# Designing a minibinder for a NUDIX protein

The target is a NUDIX domain-containing protein from Propionibacteriales.

Target sequence: MTRTPRFRPAARAVVMDRDRRVLLVHFDFTRADLPTGLWACPGGGIDPGESPAQGVIRELTEELGLTIDDPGTPVWWKEHIFEMTAWDGQHDTFFFIEVDAFEPRPMFTEAELRAEHLDGMRWWDYEEIQSAQRRYDEGGLDSPGHVTFSPRRLGHLLDDLLAHGRPAEPLRLDPL

Starting binder: MKVKLDAIIDLADALGYELATLYDEDDDDNYYYALYREDGDREVMVAAYDEDGRPVDIAEALKFRRR

Computed backbone of the complex, before any changes:
């Protein structure tokens, strides 16, 4: 008898300012045998009873101090499979949020930030992201100065989004 | 230090690593999350974390088993 996979729902945001800078959050994993850190789109798990839009609004306030009314319709989604106690995989919904530049101010206390090992938030210039993407495309995880983005192909996804605008329906991302 | 669950999931996805749960032989409520890289026809554990997201030594995690 086959059961339906339990997918953890999550919502993420591409937060971009008027100069095409993208706000990413950094997590430090502090292991010598892993790539240094991960630069990810802000967001996280959707709470019970929340829509993806409600979840991303809450996460942006908590992580960045950013308050928005309406994130619009999603631009991307992806799923990936894993084996965790409560979940067989995750479904990510991505929103595209255009803002004026601001200084991120997470609602977390200093003790909570230390406990989360969230060690940075940074506006990335568009060309910085594209340069990092090209290095990955050429040399993979072994490239000099490798930067791990989540989603991994962030540079290509941004090029597509800016070239074609918001899609009529959210685009499915490849698993990697 | 503690690594947020979302970050572990994102790392596995971004690197193409398999993410799995390892259970204590004697206690199903005692488990670690582990990341694996493929190496030919086998897998190599590259990281492990407890339920609170704290790093765990791979040697210690290898005492636990997948179901």
């Amino acid at each position: 008898m086959t059961r339906t996979p339990r997918f953890r729902p999550a919502a993420r945001a591409v937060v971009m300012d008027r100069d095409r800078r993208v706000l990413l959050v950094h997590f430090d994993f502090t292991r010598a045998d892993l790539p240094t850190g991960l630069w990810a789109c802000p967001g996280g798990g959707i709470d019970p009873g929340e829509s993806p839009a409600q979840g991303v609004i809450r996460e942006l306030t908590e992580e960045l101090g950013l308050t928005i009314d309406d994130p619009g319709t999603p631009v991307w989604w992806k799923e990936h499979i894993f084996e965790m106690t409560a979940w067989d995989g995750q479904h990510d919904t991505f929103f595209f949020i255009e803002v004026d530049a601001f200084e991120p101010r997470p609602m977390f206390t200093e003790a909570e930030l230390r406990a989360e090992h969230l060690d940075g938030m940074r506006w990335w210039d568009y060309e910085e992201i594209q340069s990092a993407q090209r290095r990955y495309d050429e040399g993979g995880l072994d490239s000099p100065g490798h930067v791990t983005f989540s989603p991994r192909r962030l540079g290509h996804l941004l090029d597509d989004l800016l070239a074609h605008g918001r899609p009529a329906e959210p685009l499915r991302l490849d698993p990697l | 230090m503690k690594v947020k669950l979302d970050a572990i999931i994102d790392l596995a996805d971004a690197l193409g690593y398999e993410l799995a749960t390892l259970y204590d032989e004697d206690d199903d409520d005692n488990y670690y999350y582990a990341l694996y890289r493929e190496d030919g026809d086998r897998e190599v554990m590259v990281a492990a974390y407890d339920e609170d997201g704290r790093p765990v030594d791979i040697a210690e995690a290898l005492k636990f088993r997948r179901r």

All structures and outcomes here are a structural model's predictions, unverified by experiment.

## The first helix and the loop before it

What happens when the starting binder takes L11->P in its first helix and Y17->Q in the next loop?

Result: The pair is predicted to be strongly deleterious, with no reliable binding pose. L11 lay against target F29, and Y17 against target L34. Proline may break the helix and glutamine is less hydrophobic, but their effects cannot be separated.

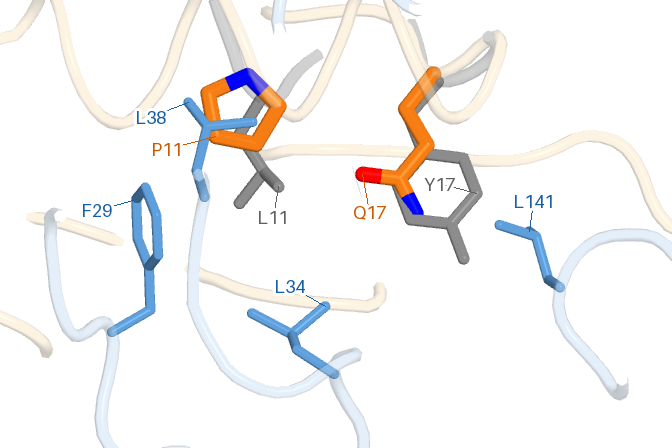
L11->P and Y17->Q on the earlier pose near target F29 and L34, with old side chains gray, new ones orange and target residues blue. These views use one predicted model apiece and draw its polar contacts as dashes; the text goes by what most predictions agree on, which may be fewer bonds.

How does I9->F, in the same helix, fare?

Result: It scores far below the running best. Isoleucine nestles among target R8, H80, F82, M84 and Q90. Phenylalanine loses H80, and binder L19 loses its backbone hydrogen bond to target E83, suggesting that the ring pushes the neighboring strand away.

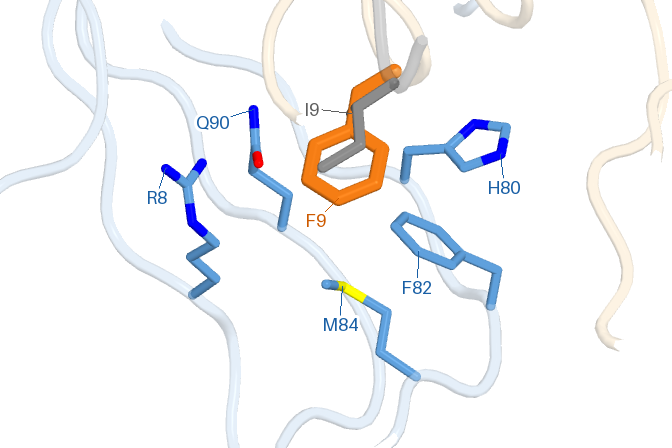
I9->F among target R8, H80, F82, M84 and Q90.

What about I9->V with A14->L, also helical?

Result: This mutant falls far below the running best and cannot be placed with confidence. Valine may underfill the I9 pocket, or leucine may crowd the spot where A14's backbone hydrogen-bonds to target R152.

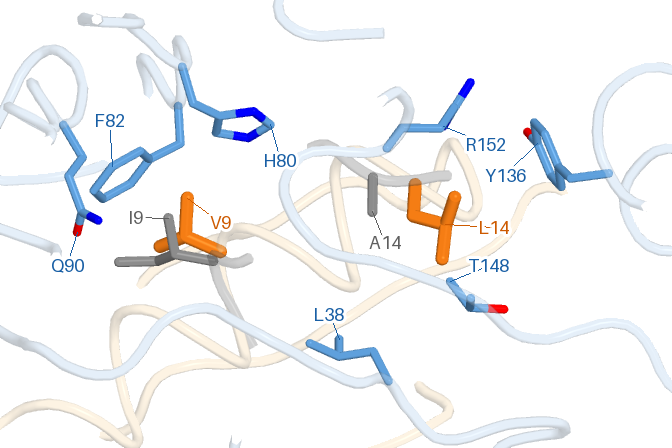
I9->V and A14->L near target H80, F82, Q90 and R152.

What follows from K2->R and V3->S in the N-terminal loop, plus L15->P in the helix?

Result: The prediction is strongly deleterious, and the pose is uncertain. K2 only grazed target E116 and V3 had no lasting partner, whereas L15 rested on target P35 and L141. The helix-disrupting proline is the likeliest cause, though it is not tested alone.

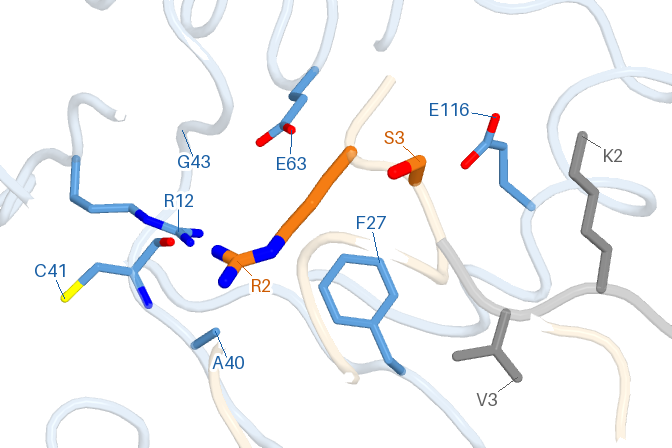
K2->R and V3->S on the earlier pose near target E63 and E116.

How do K2->L, D6->H in the helix and Y31->L in the second strand compare?

Result: Together they score below the running best. The pose shifts, with L2 brushing target R8 and L31 keeping the contact with target T85. D6 formed a salt bridge with target R8 and contacted G44 and G45, while histidine engages target R12 instead. Losing an acid beside arginines plausibly contributes.

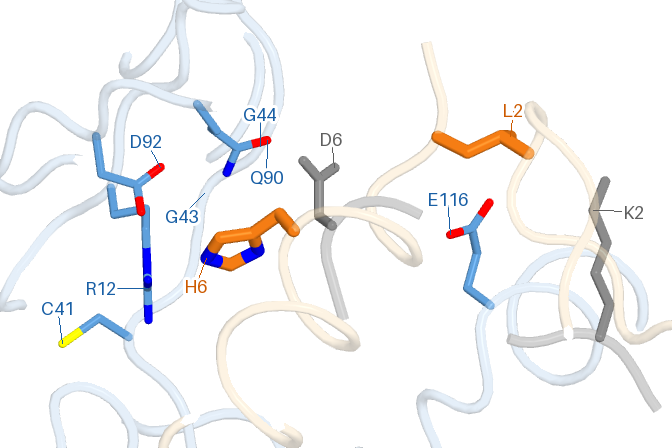
D6->H and K2->L near target R12, G44 and E116.

What does L5->E do at the start of the helix?

Result: It is predicted to be neutral, so the starting design remains the running best. Glutamate touches target M84 as leucine did, probably through its nonpolar stem. Binder L11 gains target T36 and L38, perhaps offsetting weakened contacts with target T85.

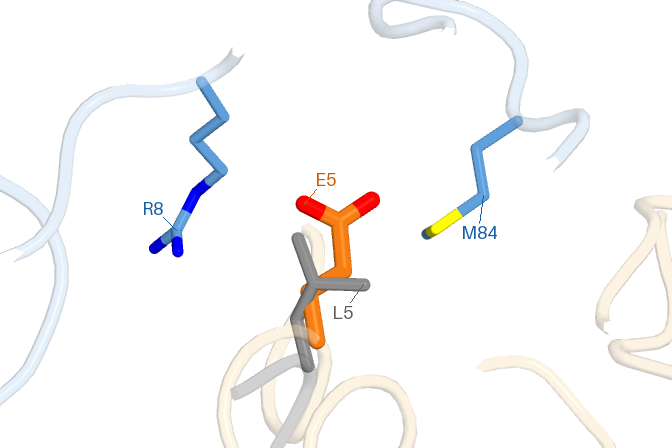
L5->E beside target R8 and M84.

## The strands and the N-terminal loop

What is the effect of E18->D in the first strand?

Result: It scores level with the running best and is not kept. E18 sat near the like-charged target E83. The shorter aspartate withdraws, but finds no steady partner.

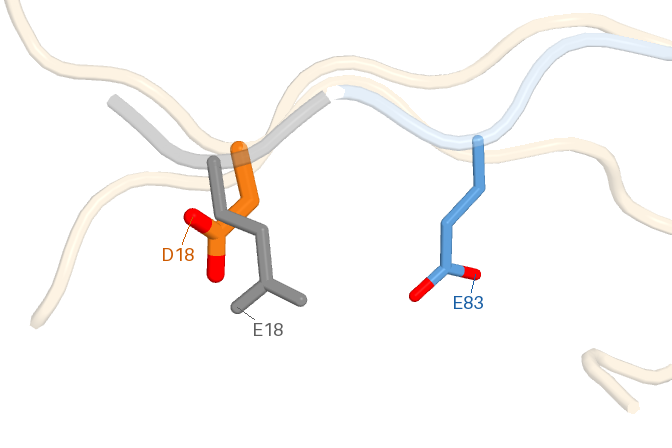
E18->D near target E83.

How does V3->L fare in the N-terminal loop?

Result: This substitution is also predicted to be neutral and is left behind. Unlike valine, leucine reaches target E63, F108 and E116. Hydrogen bonds to target T85 and R31 disappear elsewhere, possibly cancelling the gain.

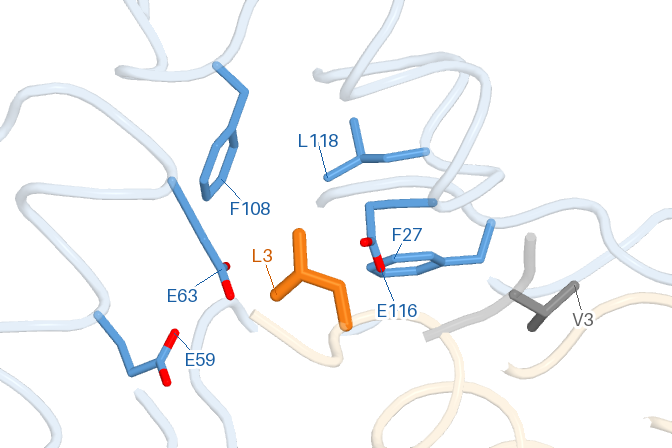
V3->L near target E63, F108 and E116.

What does A20->I do in the first strand?

Result: It is predicted to be beneficial and becomes the running best. Both residues lie against target E83, and binder L11 now also touches target L34. Beta-branched side chains suit strands, so isoleucine may steady the edge that pairs with the target's backbone.

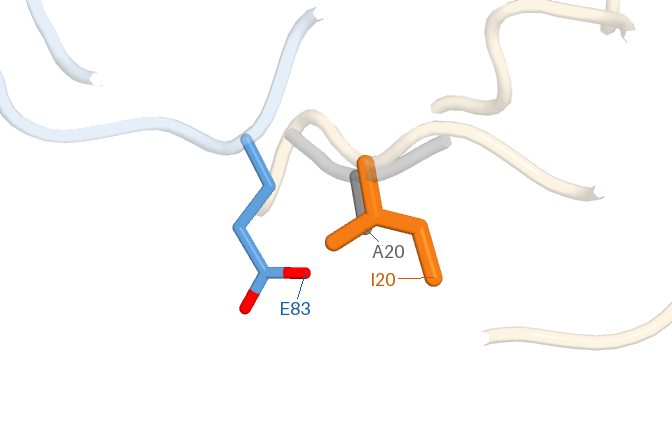
A20->I beside target E83.

With I20 in place, what about L19->M next door?

Result: The mutant scores below the running best. Methionine retains leucine's packing on target F82 and M84 and its backbone bond to E83, so local contacts do not explain the drop. Elsewhere, binder L11 loses target L34, and binder Y33 its hydrogen bond to target T85.

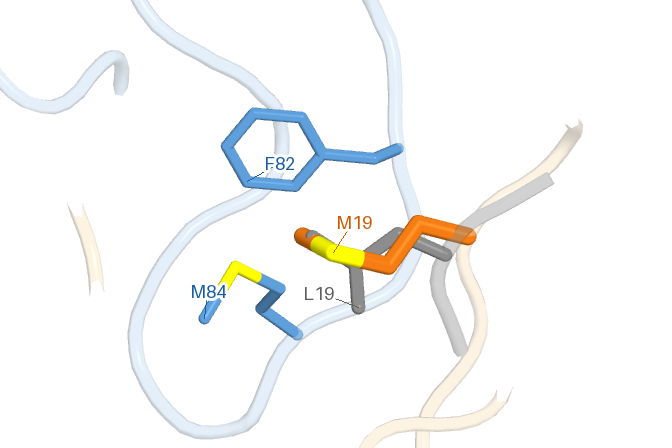
L19->M against target F82 and M84.

What happens with E18->R and, in the third strand, Y49->F?

Result: The pair scores above the running best and is carried forward. Arginine turns repulsion from target E83 into a salt bridge. Y49 only skimmed target F29, while the less polar phenylalanine settles on target A32. Either change could account for the gain.

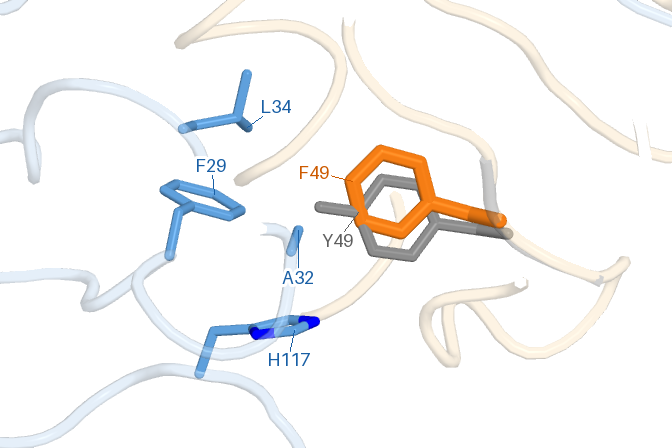
Y49->F near target F29, A32, L34 and H117.

## Across the helix, strands and loops

How do L5->F and L15->F in the helix fare with G53->A in a later loop?

Result: They are predicted to be strongly deleterious, leaving no dependable pose. L5 touched target R8 and M84, L15 touched target T36 and L141, and G53's backbone bonded to target H117. The rings may be too bulky, or the loop may need glycine's flexibility.

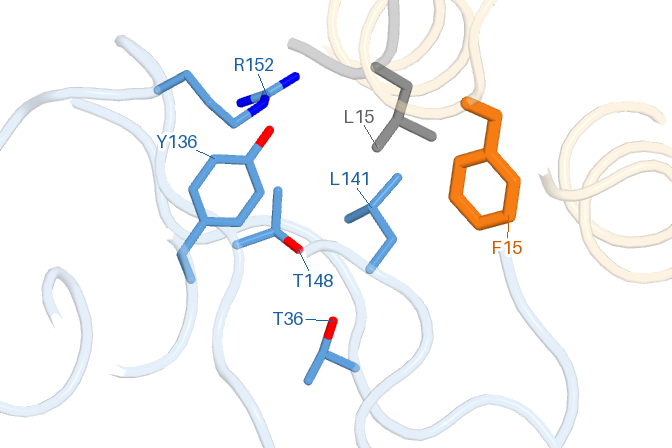
L15->F near target T36, L141 and T148.

What about M1->E at the N-terminus, D6->E and F49->L?

Result: This mutant scores below the running best. Position 1 gives up target F108 and only grazes A115, while position 49 moves from target A32 to F29. E6 keeps the salt bridge to target R8 and the bond to G45, so the cost may lie in the altered hydrophobic packing.

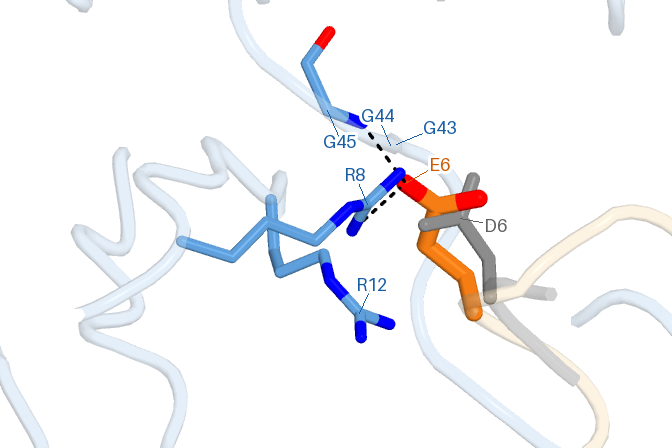
D6->E near target R8, R12, G44 and G45.

What do L19->A and R66->L, near the C-terminus, do?

Result: The combination is predicted to be deleterious. Alanine keeps target M84 and the backbone bond to E83, but no longer reaches F82. Leucine cannot replace R66's salt bridge to target E83. Both losses could matter.

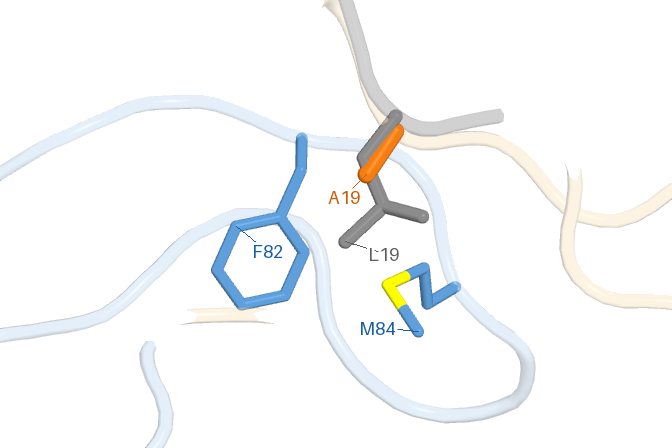
L19->A beside target F82 and M84.

How does the binder respond to V3->S, D10->L in the helix and D57->P in a loop?

Result: The mutant scores above the running best and replaces it. D10 formed a salt bridge with target R12 but lay near the acidic target D92. Leucine packs against R12 without that repulsion, and binder D6 takes over the salt bridge, which may explain the gain. S3 loosens valine's contact with target E116, and position 57 has no steady partner before or after. No substitution can be credited individually.

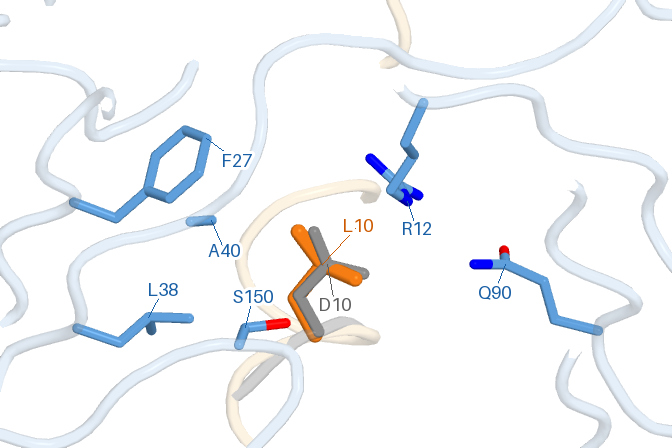
D10->L near target R12, F27, L38 and S150.

## What this target wants

The best design carries V3->S, D10->L, E18->R, A20->I, Y49->F and D57->P. It scores far above the start, with a confidently predicted interface.

Final binder: MKSKLDAIILLADALGYRLITLYDEDDDDNYYYALYREDGDREVMVAAFDEDGRPVPIAEALKFRRR

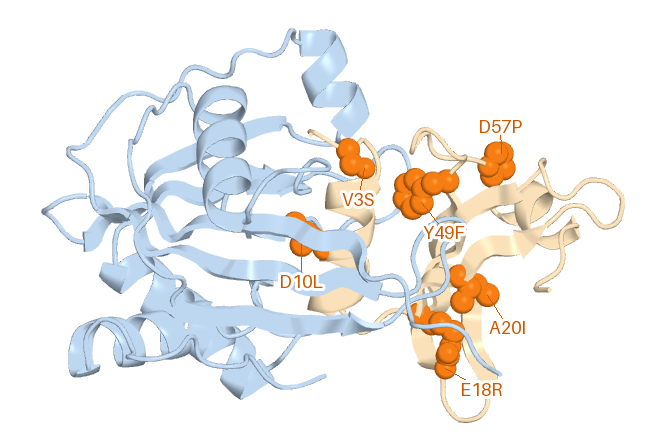
The final complex, with the target pale blue, the binder pale orange and side chains that differ from the start as orange spheres.

The predictions favor a helix anchored by I9 against target F82, M84 and Q90, with leucines at 11 and 15 meeting target F29 and L141. They favor acids at binder position 6, facing target R8 and R12, and at 13, facing target K78, while position 10 can be hydrophobic.

Along the first strand, they favor leucine at 19, isoleucine at 20 and backbone pairing with target E83. Basic residues suit that acid: R66 bridges to it in the final model, although R18's bridge does not persist. Phenylalanine at 49 fits against target A32 and H117.

The predictions argue against phenylalanine at 9 and methionine at 19. Less certainly, since these came in combinations, they discourage helix prolines, added bulk at 5, 14 or 15, histidine at 6 and smaller side chains at 9 or 19.